# A nanobody against the helical face of an HxlR-type protein

A helical surface that mixes hydrocarbon with charge sets a binder an awkward problem: it must cover the nonpolar parts without stripping water from charged groups it cannot pair with. That was the problem posed by the target, an HTH HxlR-type domain-containing protein from candidate division MSBL1. All the structures and outcomes described here came from a model's predictions, and none was measured.

Target sequence: MNEDKVVSAMDNLLCRKWTLRLLMNLQANSPRRFNEISNDLSGISSKTLSKRLKTLKAKSIIKRKSYSEIPPRVEYSLTEKGEKLIKSFDDVMKWAENWM

Starting nanobody: QVQLVESGGGSVQAGGSLRLSCAASGNTDSLKNYGWFRQAPGKEREGVAALSRVYLVVYYADSVKGRFTVSLDNAKNTVYLQMNSLKPEDTALYYCAAGTKLSWRNLLPQELYDYWGQGTQVTVSA

Here is the predicted structure of the unmutated complex.
């Protein structure tokens, strides 16, 4: 097991502002377009949202699907890996509800 | 100790837009979520849109995704529902609700809400 790789991956996912909220939003409302996510996450800049989506896509946590329409439609959703990741937060969220 | 007052309902033609407002007063600092619900004649009340003040996440019913937007003005303690591209099927009595129970996965179940407004009628004609 490469512990440095695991810890680094978690740092890059969980330590970045907006990442958990983005995943929660996709869990709640998938599929979503970029502008819909931007509106759902009030206060996020387009630059930040683009960076978070790029990171999550690169790690196969979300998928980006482009539809051949005029104008083009692009949607984001959770992969199976992403679904399993967000589900693992159940105990953490229960803890936060009771202690925070 | 929390009162919710809806406004902005009315009649509109299909394809039109309406904006509902819900002013919250009283002990609002304890509130963790706000929701919009609707009940059409002969149907059960259903969740339409909700937001969490704790998780800062919004939730939408499938039937309204892409058309409705929920938002909160913390300074005014006022929750809004922007309804675009309205359809006759959206005709219903719309209720504002607020609650203190946390649920991070889904805020559309009505049992999560302790306070309810009296409702405002939205009528969409063909």

Residues are numbered sequentially along each chain, without an antibody numbering scheme. The nanobody began with CDR2 against the target's Arg21, Met24 and Asn25, reaching across to Met93 and Glu97, while CDR3 lay against Ile86, Asp90 and Met93. Each design was built on, and compared with, the best one so far, called the baseline.

## CDR2 along the Arg21 helix

The first design put tyrosine in place of the binder's Leu56, which packed against the target's Arg21 and hydrogen-bonded to it through the backbone. Predicted affinity fell. Tyrosine still lay against Arg21, but the hydrogen bond was gone, perhaps because the ring displaced the main chain.

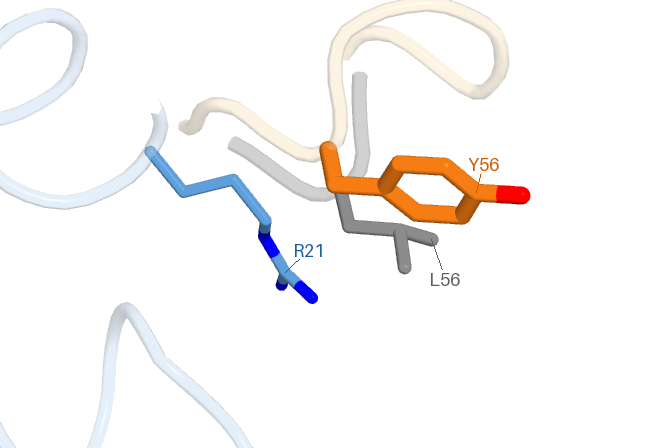
Tyrosine (orange) in place of Leu56 (gray), with the target's Arg21 (blue). Here and below, any dashes link polar atoms that lie close in one sampled model; the discussion ignores those that don't recur across predictions.

Next came methionine in place of Val57, which rested on the target's Met24 and Asn25. Computed binding went up sharply, and this design became the baseline. Methionine touched the same residues, so new partners did not explain the gain. Its longer, flexible chain may have fitted them more closely than a short, branched one could.

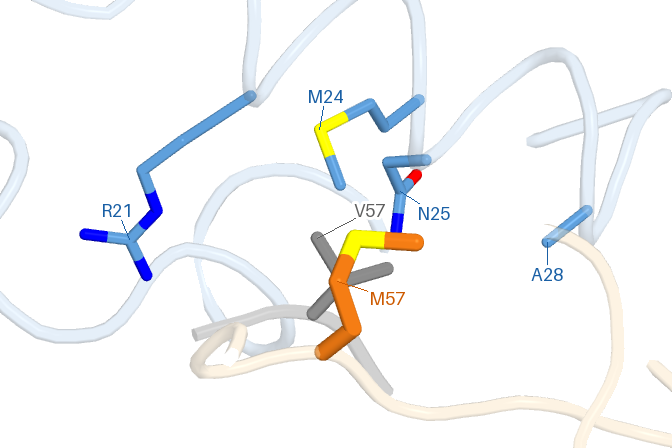
Methionine in place of Val57, with the target's Arg21, Met24, Asn25 and Ala28.

## CDR3 beside Asp90

The binder's Arg105 formed a salt bridge with the target's Asp90, packed on Gln27 and made a backbone hydrogen bond to it, though it also lay near the positive Lys87. With aspartate in place of Arg105, the design scored far below the baseline. Aspartate only grazed Gln27. The binder's Trp104 gained contact with Phe89 and a hydrogen bond to Asp90, but these apparently could not make up for the lost salt bridge and backbone bond.

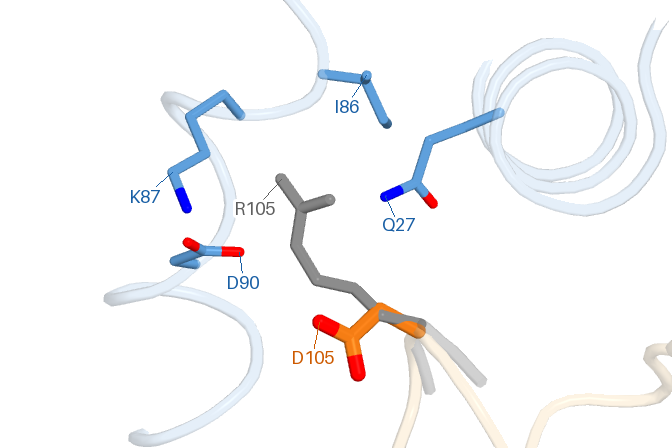
Aspartate in place of Arg105, with the target's Gln27, Ile86, Lys87 and Asp90.

Tryptophan in place of Arg105 also changed the partner of Gln27 and Asp90, and was predicted to be deleterious. The indole packed on Gln27, Ile86 and Lys87 and hydrogen-bonded to Asp90, while Trp104 again reached Phe89. That probably recovered part of what arginine had supplied, without the charge pairing or the backbone bond. Arginine stayed.

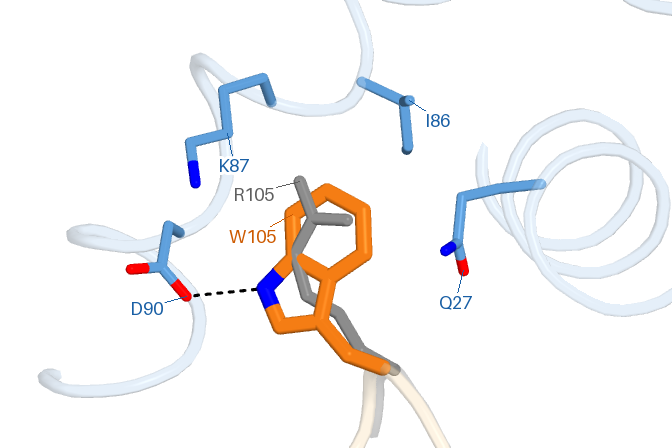
Tryptophan in place of Arg105, with the target's Gln27, Ile86, Lys87 and Asp90.

## CDR2 between Arg21 and Glu97

Glycine in place of Leu56 removed the side chain that lay on the target's Arg21. Computed binding went down. Both the packing and the backbone hydrogen bond disappeared, leaving a glancing contact with Asp40. Leucine may have helped hold the main chain in position, something the more flexible glycine would do poorly.

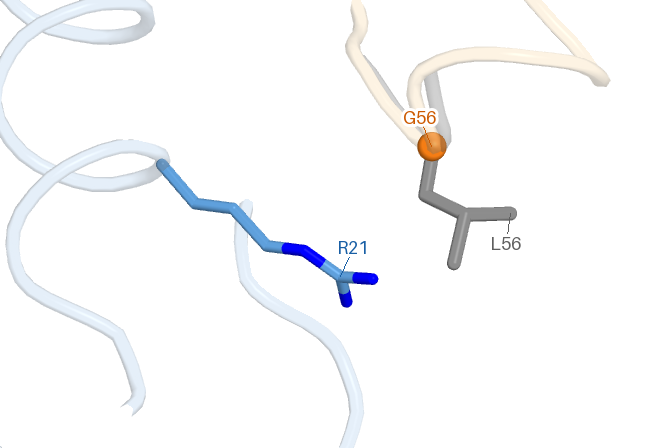
Glycine in place of Leu56, with the target's Arg21.

The binder's Tyr55 packed on the target's Met24, Met93 and Glu97, and hydrogen-bonded to the glutamate. With tryptophan in place of Tyr55, predicted affinity rose, giving a new baseline. Tryptophan kept those interactions and extended to Ala96, and Trp104 gained a backbone hydrogen bond to Glu97. The indole seemed well suited here, offering a broader face to the methionines while retaining a donor for the carboxylate.

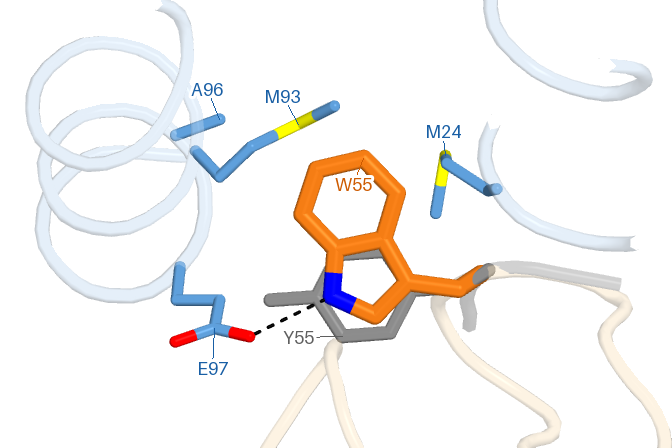
Tryptophan in place of Tyr55, with the target's Met24, Met93, Ala96 and Glu97.

Glutamine in place of Trp55 then exchanged the ring covering Met24, Met93, Ala96 and Glu97 for an amide. The design scored far below the baseline, and the model could not place it with confidence. There were thus no reliable contacts to read, but the result suggested that the ability to donate a hydrogen bond was not enough without the ring.

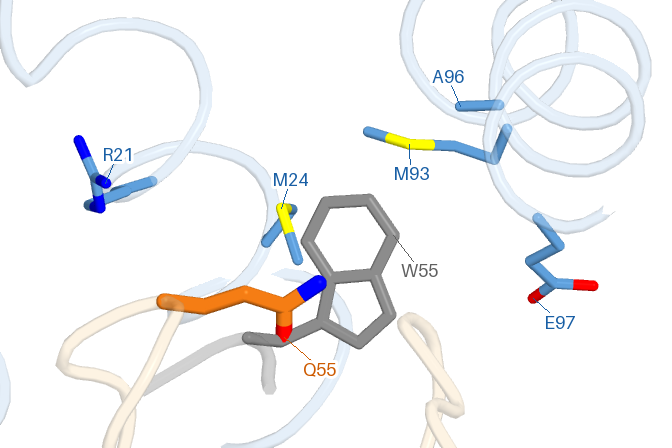
Glutamine in place of Trp55, with the target's Arg21, Met24, Met93, Ala96 and Glu97.

## The edge at Asn25, Asn29 and Asp40

One design combined proline in place of Val58 with aspartate in place of Ser103. Valine packed on the target's Asp40 and made a backbone hydrogen bond to Asn29, while serine only brushed Glu97. The pair was predicted to be beneficial, and both mutations entered the baseline.

Each new residue kept its predecessor's contacts. Elsewhere, Trp104 gained a hydrogen bond to Asp90, while Leu56 stopped packing on Arg21 and Arg105 on Gln27. Proline might have stiffened CDR2 in a useful shape, but neither mutation could be credited alone.

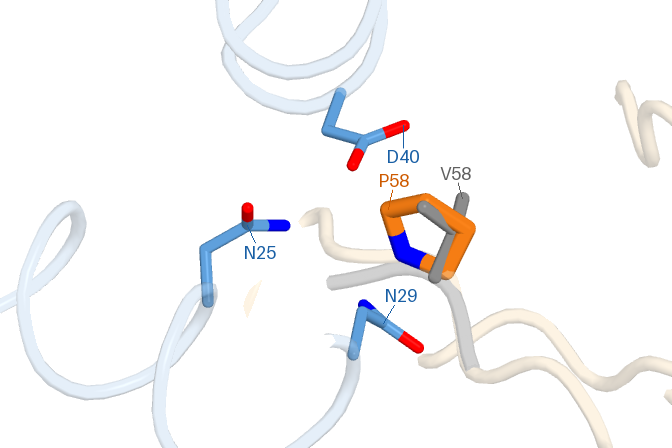
Proline in place of Val58, with the target's Asn25, Asn29 and Asp40.

Isoleucine in place of Pro58 altered the residue now touching Asn29 and Asp40. Predicted affinity fell. The backbone bond to Asn29 survived and Leu56 packed on Arg21 again, but contact with Asp40 was lost. The larger, branched side chain may have fitted this edge less well than the compact ring.

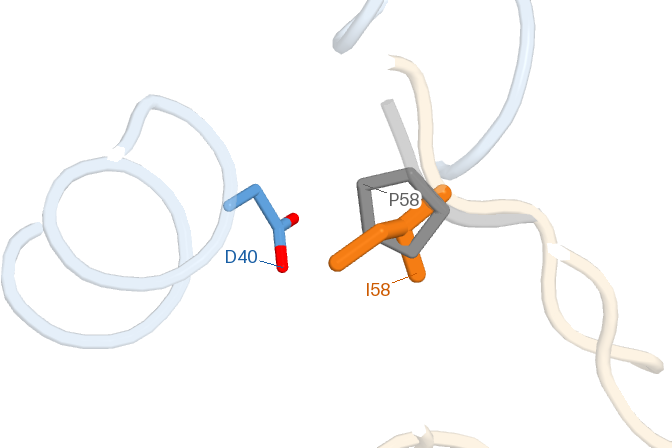
Isoleucine in place of Pro58, with the target's Asp40.

The next design restored two starting residues: valine in place of Met57, which lay on Met24 and Asn25, and valine in place of Pro58, beside Asn29 and Asp40. It scored below the baseline. Val58 kept proline's contacts and Leu56 regained its packing on Arg21, but Val57 reached only Met24. Losing Asn25 was a plausible cause, although the paired change could not establish it.

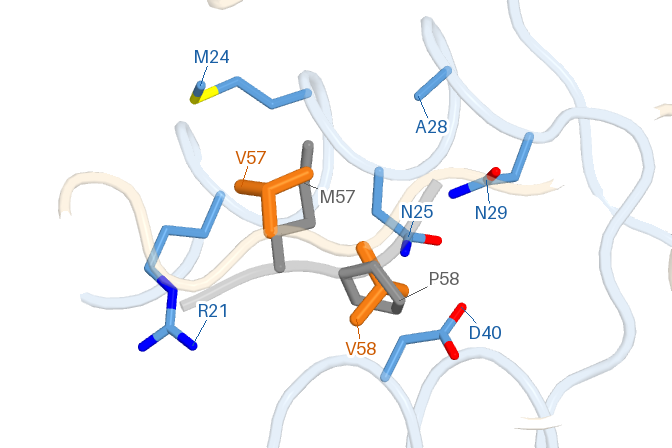
Valines in place of Met57 and Pro58, with the target's Arg21, Met24, Asn25, Ala28, Asn29 and Asp40.

Valine in place of Met57 was then tried alone, shortening the side chain over Met24 and Asn25. Computed binding went down. Contact with Asn25 was lost again, along with the hydrogen bond from the binder's Lys65 to the Ser30 backbone and the contacts of Trp104 with Glu97. A new backbone bond between Trp55 and Arg21 did not compensate. This supported a role for methionine's reach, and left proline's own contribution unsettled.

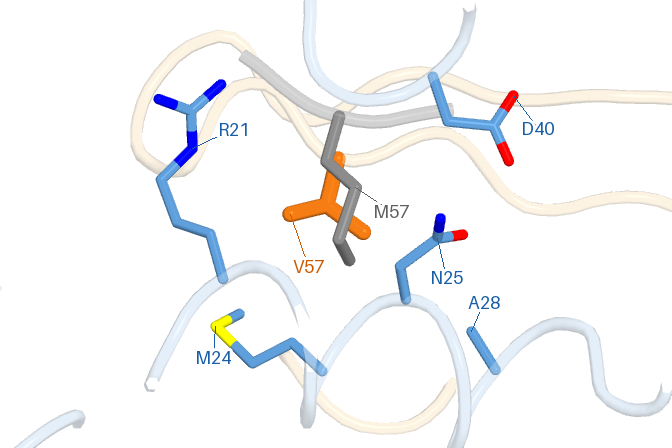
Valine in place of Met57, with the target's Arg21, Met24, Asn25, Ala28 and Asp40.

Lysine in place of Pro58 put a positive charge where the ring had packed on the target's Asp40. The mutation was predicted to be deleterious. No salt bridge formed and the packing vanished. The residue kept its backbone bond to Asn29, but Lys65 lost its hydrogen bond to the Asn29 backbone. A nearby opposite charge was apparently of little use without the geometry to pair.

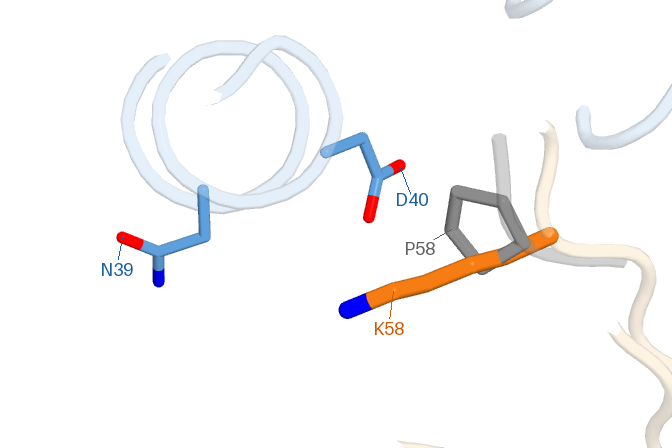
Lysine in place of Pro58, with the target's Asn39 and Asp40.

Histidine in place of Met57 came together with asparagine in place of Leu102. The methionine had covered Met24 and Asn25, and the leucine had packed on Glu97. Predicted affinity fell steeply. Histidine retained only Met24, and asparagine hardly reached Glu97. Both changes traded nonpolar packing for a polar group that found no hydrogen bond to the target, so either or both could have been responsible.

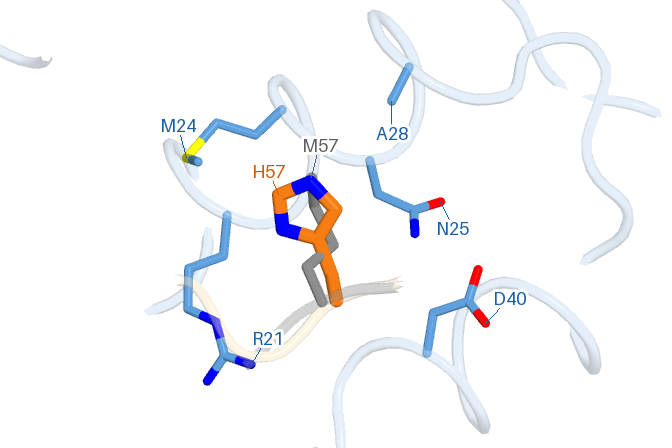
Histidine in place of Met57, with the target's Arg21, Met24, Asn25, Ala28 and Asp40.

## The methionine patch and its polar rim

The binder's Trp55 still covered Met24, Met93 and Ala96 and both packed on and hydrogen-bonded to Glu97. With phenylalanine in place of Trp55, computed binding went down sharply. The ring stayed on the methionines but lost Ala96 and Glu97, though Arg105 regained its packing on Gln27. An aromatic face without a donor appeared to satisfy only part of this site.

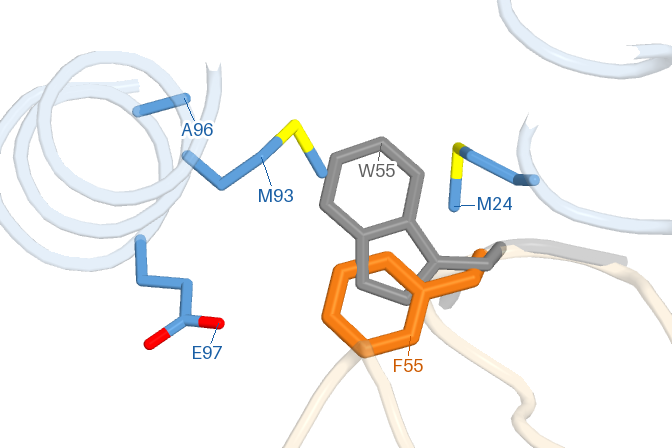
Phenylalanine in place of Trp55, with the target's Met24, Met93, Ala96 and Glu97.

Tyrosine in place of Trp55 returned the original residue to that same patch, and the design scored below the baseline. Tyrosine kept the methionine contacts and the hydrogen bond to Glu97, but no longer packed on Ala96 or Glu97. Trp104 also lost Glu97, while Arg105 packed on Gln27. Since the penalty was smaller than phenylalanine's, the donor probably mattered, with the larger indole adding a further advantage.

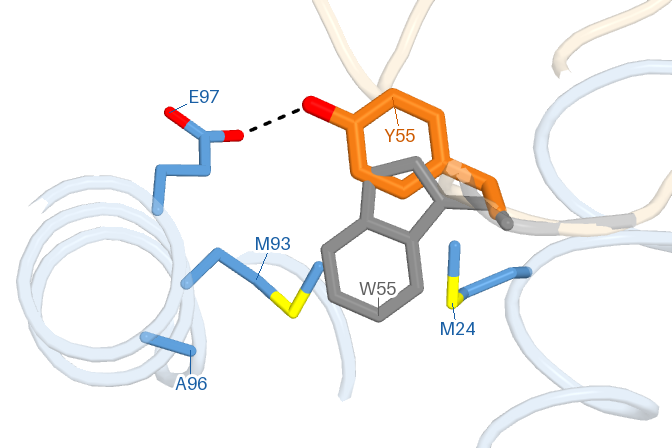
Tyrosine in place of Trp55, with the target's Met24, Met93, Ala96 and Glu97.

Aspartate in place of Pro58, the residue against Asn29 and Asp40, was predicted to be strongly deleterious. Its backbone bond to Asn29 remained, but its carboxylate sat close to that of Asp40, and Lys65 lost its bond to the Asn29 backbone. Repulsion probably explained why it fared worse than isoleucine or lysine, which had also given up proline's packing.

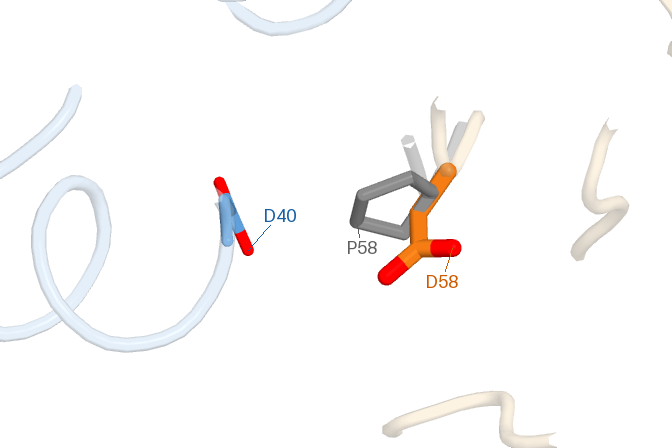
Aspartate in place of Pro58, with the target's Asp40.

Another design put aspartate in place of Met57, over the target's Met24 and Asn25. Predicted affinity dropped a long way, and no trustworthy binding arrangement emerged. Burying a short, charged side chain against methionine would be costly, although that explanation rested on chemistry alone.

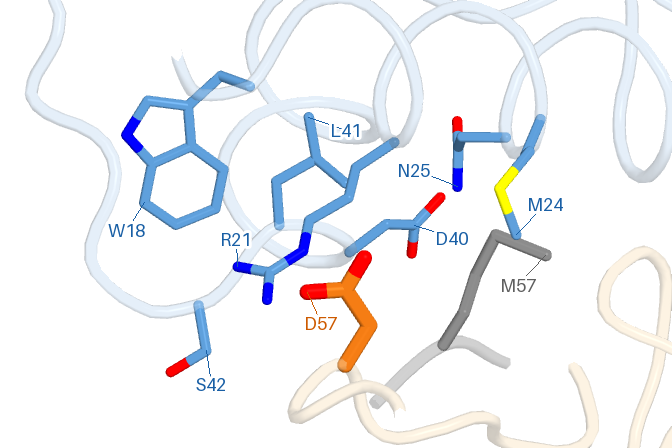
Aspartate in place of Met57, with target residues including Arg21, Met24, Asn25 and Asp40.

Tryptophan in place of Leu56 changed a residue whose remaining contact was its backbone hydrogen bond to Arg21. The design scored far below the baseline. That bond broke, and the indole merely skimmed Asp40. Trp55 also lost Ala96 and its hydrogen bond to Glu97, and Leu102 came away from Glu97, suggesting that the bulky ring had disturbed the fit well beyond its own position.

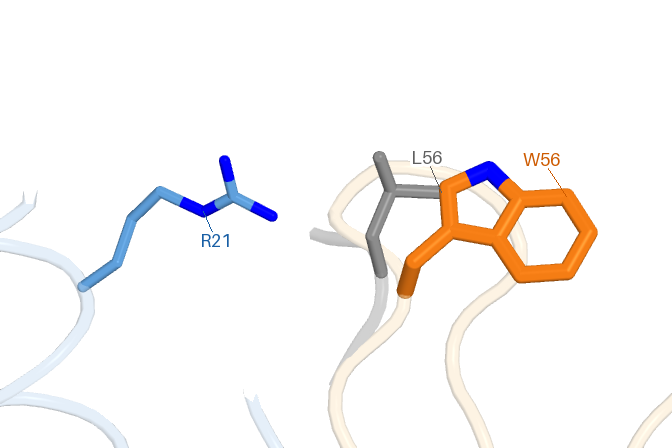
Tryptophan in place of Leu56, with the target's Arg21.

## The interface as a whole

The best design carried tryptophan in place of Tyr55, methionine in place of Val57, proline in place of Val58 and aspartate in place of Ser103. Its predicted affinity was far above that of the starting nanobody, and its interface was modelled with confidence.

Final nanobody: QVQLVESGGGSVQAGGSLRLSCAASGNTDSLKNYGWFRQAPGKEREGVAALSRVWLMPYYADSVKGRFTVSLDNAKNTVYLQMNSLKPEDTALYYCAAGTKLDWRNLLPQELYDYWGQGTQVTVSA

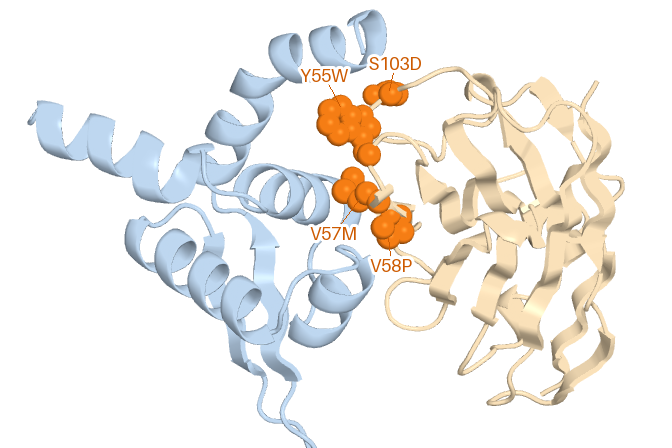
The final complex, with the target pale blue, the binder pale orange and the side chains that differ from the start as orange spheres.

The predictions favored nonpolar cover for the target's methionines, with polar partners at the rim. Binder position 55 did best with a large aromatic donor spanning Met24, Met93, Ala96 and Glu97. Position 57 preferred a long, flexible, nonpolar chain over Met24 and Asn25, and position 105 an arginine paired with Asp90. Leucine at 56 preserved the backbone bond to Arg21 that every replacement lost, and compact proline at 58 outscored isoleucine, lysine and aspartate beside Asp40.

The binder's Trp104, packed against Met24, Ile86 and Met93, looked central but was never varied, nor were Tyr59, Tyr60 and Lys65, which lay along the target from Ala28 to Arg32. Leu102 and Asp103 were never tested alone. The predictions argued against acidic side chains at 57, 58 or 105, an aromatic ring or glycine at 56, and anything at 55 that gave up either the ring or the hydrogen-bond donor.